Designing a minibinder against an ASCH domain protein

Let's begin with a phenylalanine. It sits on a helix of our target, an ASCH domain-containing protein from Oenococcus sicerae, and offers an aromatic surface in a site otherwise rich in acidic side chains. Our 90-residue binder lays its N-terminus against that ring.

The target, possibly one domain of a longer protein: MQEKIIEQFWQRAKKAAEIVSDAGYQSCFAFGDDDILADELGQLVASGVKTATASGYESYAIQHEPLPATGGFDIVLGSQRPLAVISNELVSVVKFADVDAQQAYLEGEGDRSLAYWRQVHEAFFKEDFKADGLTFSYDSDIVLERFRLVYAEGHR

The starting binder: MKLHPTQNLVRMAIKLSEKIIERSKEIGDKESEEKAKKYLEELEKLQKKLIETPDKEEIMKEAEKLREEVREILKKVAEKMGVSLTEVAR

The two are predicted to dock like this:
């Protein structure tokens, strides 16, 4: 059931965005660490407000997964259905301490300030790094993605 | 705010289980509380296995099944509380 819903969504997206019929997506994921955040952040993407995200760098190597890449498509999931298709335009790695106000604004959370971004991401990454056996600090490497919205269905 | 894709499903299911435990305690639903605690323990074991195992396909299939079971408990707790699924998870 879940795979069929995602596949049907992807077919609708390719038709609507004039993507070649045999193209695939490179990943399929939800933002945040719970169903509420997945819906809230995914809806910010679907409405065009959120065009960036951040993740822990070291976990990709620990989990044997490639870093996010430009030039492909990703499916953004809400808690119960796909919400959007995005495509990365820029991927970079920075220290957490060096994430700037522009990144915080593009991520679209809360009042979109750097202070708010740091508060919520410090809490988020402490849990995230701990799950991989790592210790988070302000010197931790963070993957930044900046993306464009390709297709949306979860707009409210 | 993005988790590594492999951990995403398991981490979200763990968080949901923790919320169900909290809400079940608040309403005195011991059956739901104990079920959610059991699934939380199973999910935590899978989380550790994801770090140790390069081939994750079977672990992810088991995690998806556990997430579905946790969501069934969420439905029962929401019905007992007379609120939406989102409100229970909040």
């Amino acid at each position: 059931m879940q795979e069929k819903i995602i596949e049907q969504f992807w077919q609708r997206a390719k038709k609507a965005a004039e993507i070649v019929s045999d193209a695939g997506y490179q990943s399929c994921f939800a933002f945040g660490d719970d169903d509420i955040l997945a819906d809230e952040l995914g809806q910010l993407v679907a409405s065009g407000v959120k065009t960036a995200t951040a993740s822990g760098y070291e976990s990709y190597a620990i989990q044997h997964e490639p870093l996010p890449a430009t030039g492909g498509f990703d499916i953004v999931l809400g808690s119960q259905r796909p919400l959007a298709v995005i495509s990365n335009e820029l991927v970079s790695v920075v220290k957490f301490a060096d994430v700037d106000a522009q990144q915080a604004y593009l991520e679209g959370e809360g009042d979109r300030s750097l202070a708010y971004w740091r508060q919520v991401h410090e809490a988020f990454f402490k849990e995230d790094f701990k799950a991989d056996g790592l210790t988070f600090s302000y010197d931790s490497d963070i993957v930044l993605e900046r993306f464009r919205l390709v297709y949306a269905e979860g707009h409210r | 705010m993005k988790l590594h894709p492999t951990q995403n499903l398991v981490r979200m299911a763990i968080k949901l289980s923790e919320k169900i435990i909290e809400r079940s305690k608040e309403i005195g639903d011991k059956e739901s509380e104990e079920k959610a605690k059991k699934y939380l323990e199973e999910l935590e074991k899978l989380q550790k296995k994801l770090i140790e195992t390069p081939d994750k396909e079977e672990i992810m299939k088991e995690a998806e099944k556990l997430r579905e079971e946790v969501r069934e408990i969420l439905k029962k707790v929401a019905e007992k509380m007379g609120v939406s699924l989102t409100e229970v998870a909040r």

Every structure and outcome here is a computer prediction, with nothing measured at the bench.

The ring is the target's Phe124, touched by binder Met1 and Leu3. Nearby, the binder's first helix runs past the target's acidic Asp33, Asp34 and Asp35, while other binder residues meet the target around Gln63. Each round makes substitutions in the parent, meaning the best design so far, and is judged against it. Substitutions always refer to the binder.

1. The Lys2Ala+Arg67Lys variant is thought to be about as able to bind as the parent. In the N-terminal loop, binder Lys2 lies against the target's Phe29, Phe31, Thr53 and Ser55 and forms a salt bridge with Glu145. Alanine keeps only the Phe31 contact and a backbone hydrogen bond to target Ala54. Meanwhile, Lys67 on helix 3 gains a salt bridge to target Asp35. Loss and gain may cancel, or both may be minor. The parent stays.

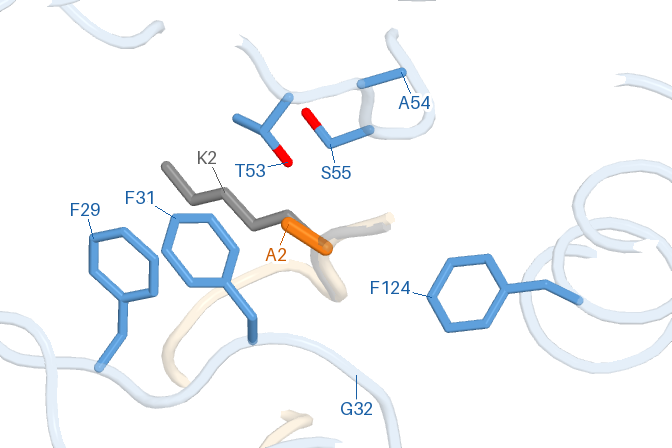
Lys2Ala near target Phe29, Phe31, Thr53 and Ser55, with the old side chain gray, the new one orange and target residues blue. Dashes in these pictures mark polar contacts in a single prediction; the text goes by what most predictions agree on, which may be fewer bonds.

2. With Pro54Asn applied, binding is presumably maintained. This loop proline only grazes the target's His64, whereas asparagine rests against it and makes a hydrogen bond. An amide suits a histidine partner, but the bond may do little more than replace one to water. We keep proline.

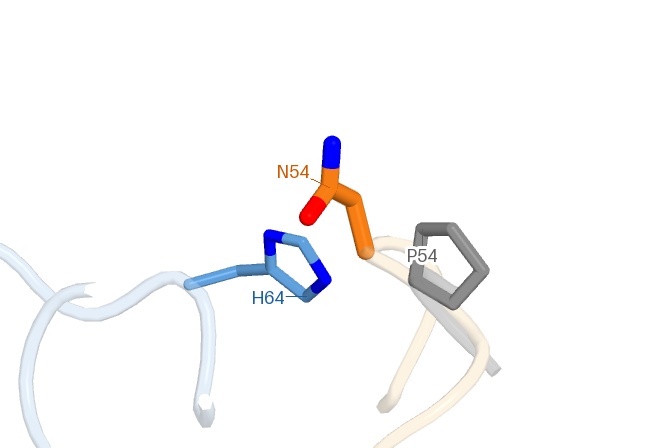
Pro54Asn beside target His64.

3. What Lys15Tyr produces is weaker predicted binding. Lys15, on the binder's first helix, lies against target Asp33 and forms a salt bridge with it. Tyrosine removes the positive charge facing this acidic loop, a plausible reason for the loss. The variant cannot be placed reliably, so we cannot describe its contacts, and we set it aside.

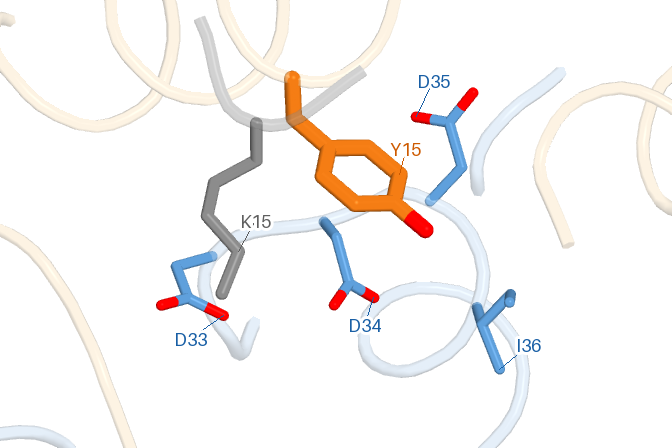
Lys15Tyr near target Asp33, Asp34, Asp35 and Ile36.

4. Under Lys15Phe, the interface is expected to become weaker. Again the placement is uncertain, and again the side chain cannot make a salt bridge to target Asp33. With or without a hydroxyl, a neutral ring seems a poor partner for these carboxylates. Lysine stays.

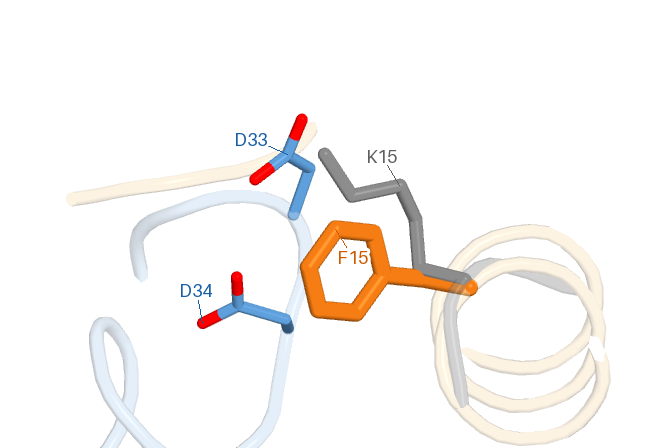
Lys15Phe, laid onto the parent's pose, near target Asp33 and Asp34.

5. Under the Pro5Ala variant, the modelled interaction is essentially unaffected. Pro5 opens helix 1 and has no consistent contact with the target; alanine just brushes target Cys28 and Glu65. Contacts appear elsewhere, including hydrogen bonds from binder His4 to target Glu65 and from binder Asn8 to the backbone of target Gly32, but bring no clear benefit. The parent is unchanged.

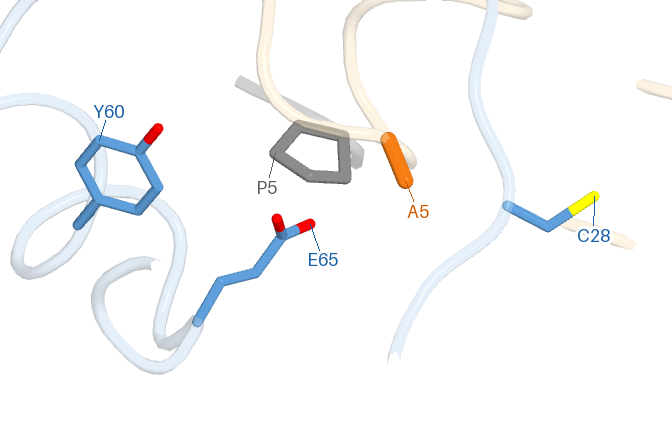
Pro5Ala near target Cys28, Tyr60 and Glu65.

6. The model says Lys56Leu weakens the interface. From helix 3, Lys56 reaches the target's Gln63, leaning on it and donating a hydrogen bond. Leucine is shorter and has no side-chain donor, so this polar edge probably prefers a long, polar partner. That remains an inference, since the variant has no dependable placement. We keep lysine.

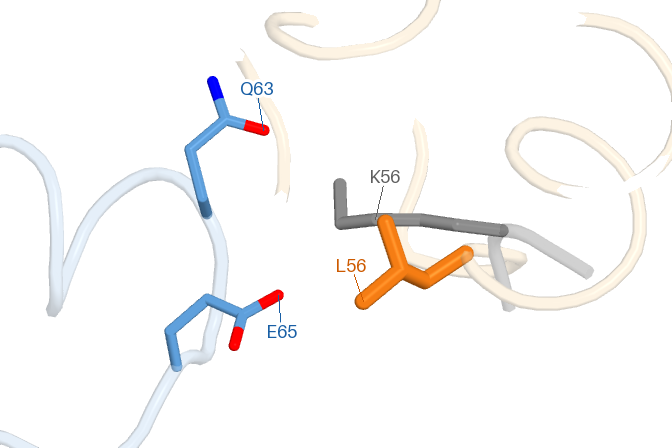
Lys56Leu near target Gln63 and Glu65.

7. The Ala89Lys variant is thought to be better able to bind the target. On helix 4, alanine touches only target Ile36. Lysine keeps that contact, extends along target Asp35 and forms a salt bridge with it. The fit makes chemical sense: a hydrocarbon stem for the isoleucine and a charged tip for the aspartate. Elsewhere, binder Lys15 gains a salt bridge to target Glu127, and binder Arg90 loosens its hold on Ile36. This variant becomes the parent.

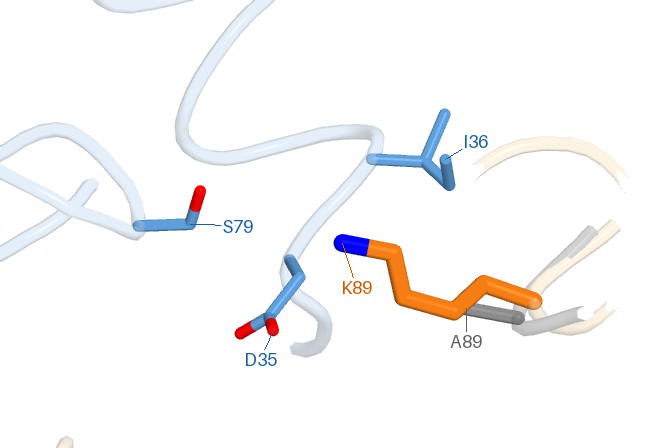
Ala89Lys near target Asp35, Ile36 and Ser79.

8. With Leu50Val+Arg71Tyr applied, binding is presumably much enhanced. Position 50, on helix 2, only skims target Gln63 before and after. On helix 3, Arg71 gives up a salt bridge to target Asp35 and a hydrogen bond to the Ser79 backbone; tyrosine instead hydrogen-bonds to Asp35 and rests against target Gln80. Binder Asn8 and Lys15 gain contacts with target Gly32 and Asp34, while binder Met1 loses hydrogen bonds to target Glu107 and Glu109. We cannot divide the credit between the substitutions, and both go forward.

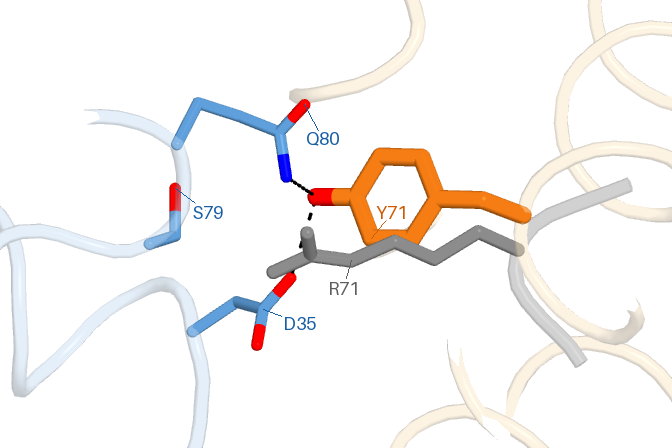
Arg71Tyr near target Asp35, Ser79 and Gln80.

9. What Val50Pro produces, in the prediction, is weaker binding. Like valine, proline only grazes the target, at Gln63 and now His64. Farther away, some contacts form, but binder Asn8 loses its hydrogen bond to target Gly32 and binder Arg67 its salt bridge to Asp35. Proline lacks the backbone NH that a helix uses, so it may disturb helix 2 and shift the fit. Valine stays.

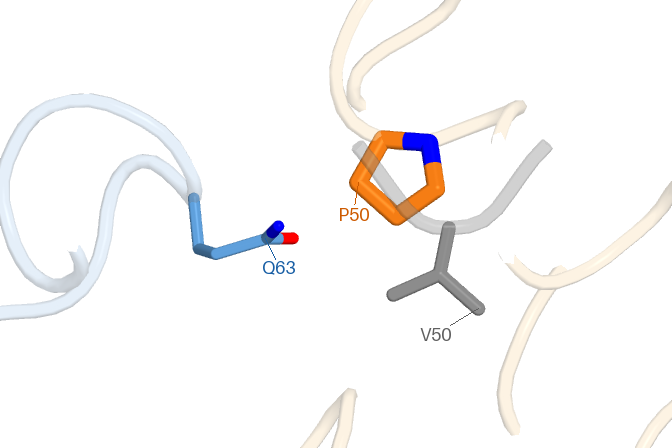
Val50Pro beside target Gln63.

10. Under Glu64Lys+Tyr71Leu, the interface is expected to be neither stronger nor weaker. On helix 3, Glu64 hydrogen-bonds to the backbone of the target's own Met1; lysine exchanges that for a salt bridge with target Glu3. Leu71 loses tyrosine's contacts with target Asp35 and Gln80 and finds no lasting replacement. Either the new bridge compensates, or those contacts matter less than they appear to. We keep the parent.

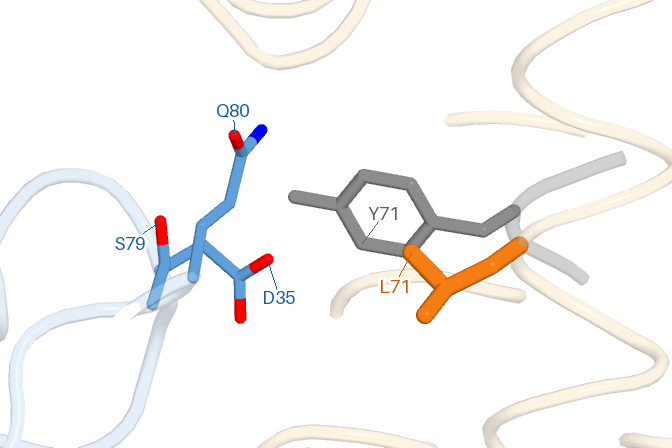
Tyr71Leu near target Asp35, Ser79 and Gln80.

11. Under the His4Leu+Lys89Ala variant, predicted interaction is about the same. In the N-terminal loop, leucine covers the same target residues as histidine, namely Ser59, Tyr60, Gln63 and Glu65, without the hydrogen bond to Ser59. Ala89 forfeits the salt bridge to target Asp35 and scarcely reaches Ile36. Since lysine helped there in round 7, leucine may be offsetting its loss, though the pair cannot establish that. Neither is kept.

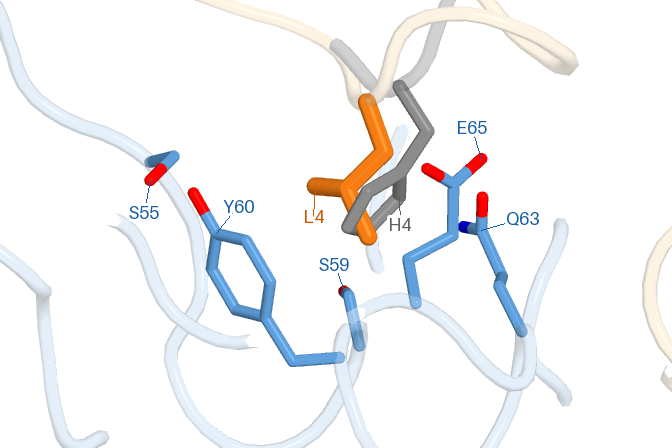
His4Leu near target Ser55, Ser59, Tyr60, Gln63 and Glu65.

12. The model says Glu64Lys leaves binding much as it was. The hydrogen bond to target Met1 goes, and this time the lysine finds no stable partner. So position 64 tolerates a charge reversal. Read alongside round 10, this also suggests that losing binder Tyr71 costs little. The parent stays.

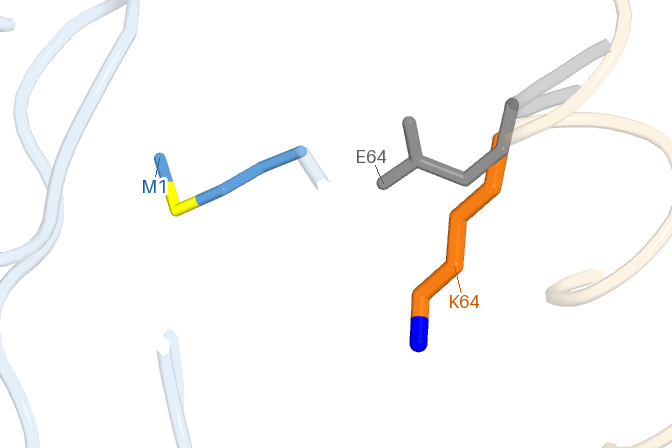
Glu64Lys beside target Met1.

13. The Arg90Trp variant is thought to be far less able to bind. The binder's last residue, arginine, makes only glancing contact with target Ile36. Tryptophan settles against Asp35 and Ile36, but binder Lys89 loses both contacts, salt bridge included. The ring appears to displace a better-suited neighbour, and it also removes a positive charge near an acidic patch. We keep arginine.

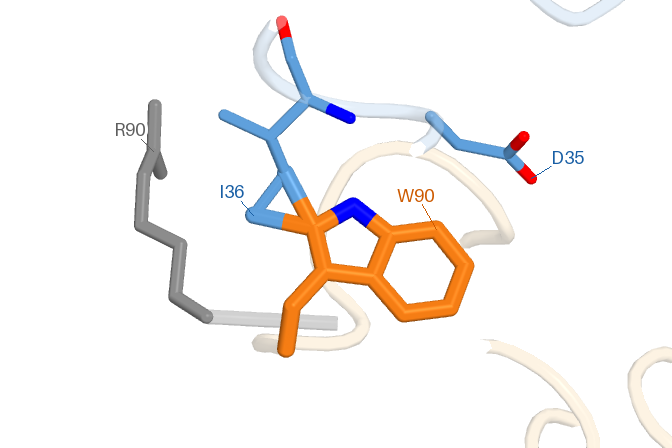
Arg90Trp near target Asp35 and Ile36.

14. With Lys15Arg+Tyr71Pro applied, binding is presumably much reduced. Arginine preserves the salt bridges to target Asp33 and Glu127. Proline loses tyrosine's contacts, while binder Arg67 loses its hydrogen bond to target Ser79 and binder His4 some contact with Ser59. Leucine also lost the position 71 contacts without evident harm, so a distorted helix 3 is the likelier explanation, although arginine is not tested alone. Both are dropped.

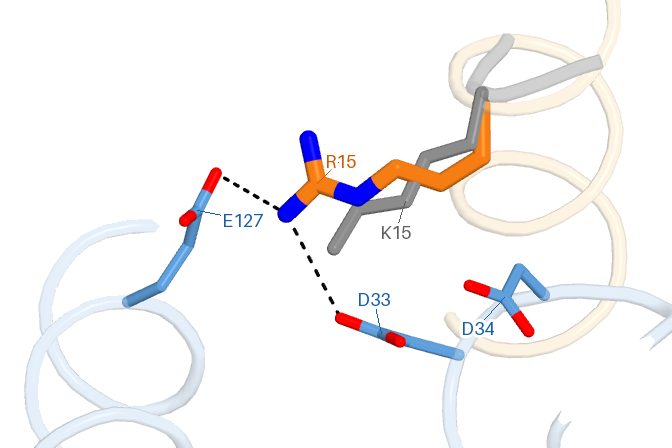
Lys15Arg near target Asp33, Asp34 and Glu127.

15. What His4Pro produces is tighter predicted binding. Proline gives up the hydrogen bond to target Ser59 but still lies against Ser59, Tyr60, Gln63 and Glu65. Binder Gln7 and Val50 gain contact with target Gln63, and binder Ile51 with Ile62, though binder Arg67 loses its bridge to Asp35. As round 11 hinted, a nonpolar side chain seems welcome here, and proline may also steady the loop just before helix 1. This is our new parent.

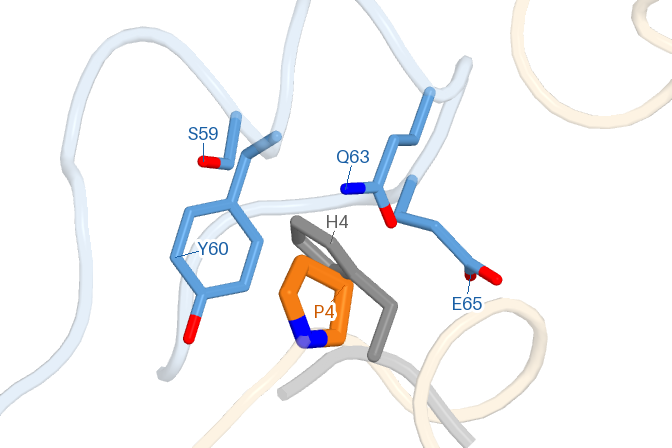
His4Pro near target Ser59, Tyr60, Gln63 and Glu65.

16. Under Tyr71His, the modelled interface is about as strong as before. Tyrosine in this parent hydrogen-bonds to target Asp35 and Gln80; the shorter histidine only brushes Gln80. As with leucine, those bonds seem dispensable, which cautions against crediting them with the large gain in round 8. Tyrosine stays.

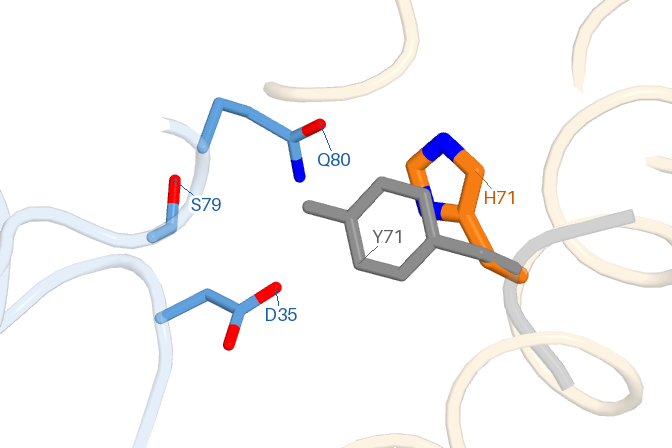
Tyr71His near target Asp35, Ser79 and Gln80.

17. Under the Met1Ala variant, interaction is predicted to be largely unaffected. Binder Met1 nestles against the target's Gly32, Val120, His121 and Phe124. Alanine loses much of that packing and a hydrogen bond to target Thr53, yet keeps the Phe124 contact and its backbone bonds to Gly32 and His121. The main chain may therefore matter more here than the long side chain. We retain methionine.

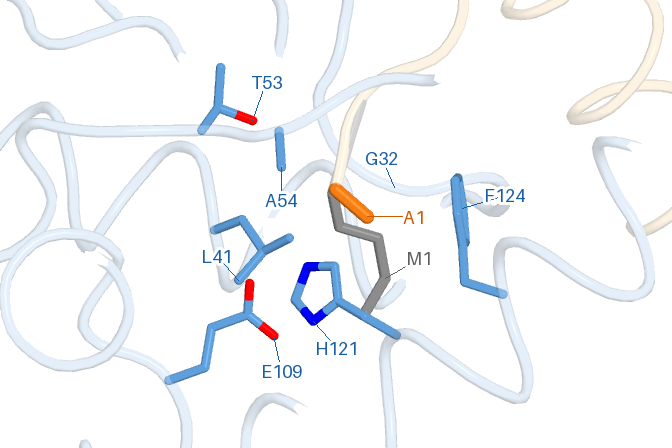
Met1Ala near target Gly32, Thr53, His121 and Phe124.

18. The model says Glu64Gln neither helps nor harms the interface appreciably. Glutamine loses the hydrogen bond to target Met1 and only skims that residue. Elsewhere, binder Arg67 regains its bridge to target Asp35 as binder Tyr71 loses its bond there. Position 64 again seems indifferent to charge, and the parent stays.

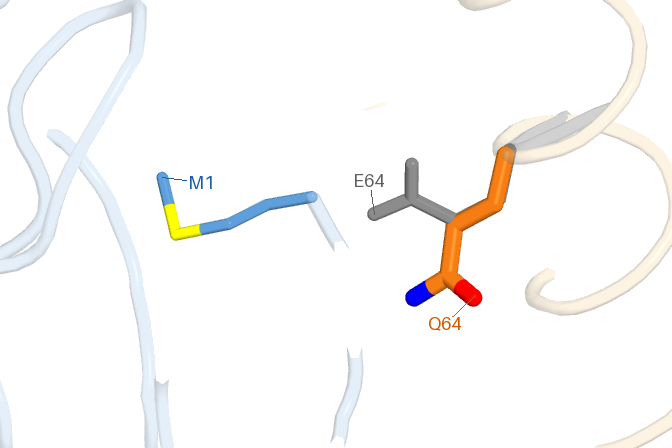
Glu64Gln beside target Met1.

The best design overall is the parent from round 15, carrying His4Pro+Leu50Val+Arg71Tyr+Ala89Lys. It is predicted to bind far better than the starting binder, with a confidently modelled interface.

Its sequence: MKLPPTQNLVRMAIKLSEKIIERSKEIGDKESEEKAKKYLEELEKLQKKVIETPDKEEIMKEAEKLREEVYEILKKVAEKMGVSLTEVKR

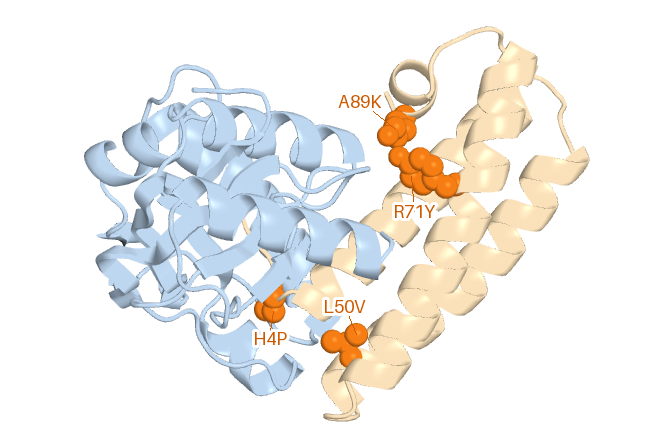
The final complex, with the target pale blue, the binder pale orange and side chains that differ from the start shown as orange spheres.

So what does this target want? The predictions favor positive charge facing its acidic surface: binder Lys15 for target Asp33 and Glu127, and binder Lys89 for target Asp35, with its stem against Ile36. Around target Tyr60 and Gln63, they favor proline at binder position 4 and a long hydrogen-bond donor, lysine, at 56. Binder Asn8 and Met12 also line the target's loop from Ala30 onward, though neither is varied here.

Near target Phe124, the binder's N-terminus appears to rely on its backbone and accepts a small side chain. Val50 and Tyr71 are favored as a pair, although position 71 tolerates histidine and apparently leucine. Positions 5, 54 and 64 show little preference among the residues tried.

The predictions argue against neutral rings at 15, leucine at 56, and a bulky residue at 90 that crowds out Lys89. They also argue against proline at helical position 50, and probably at 71, even though that same residue is favored in the loop at position 4.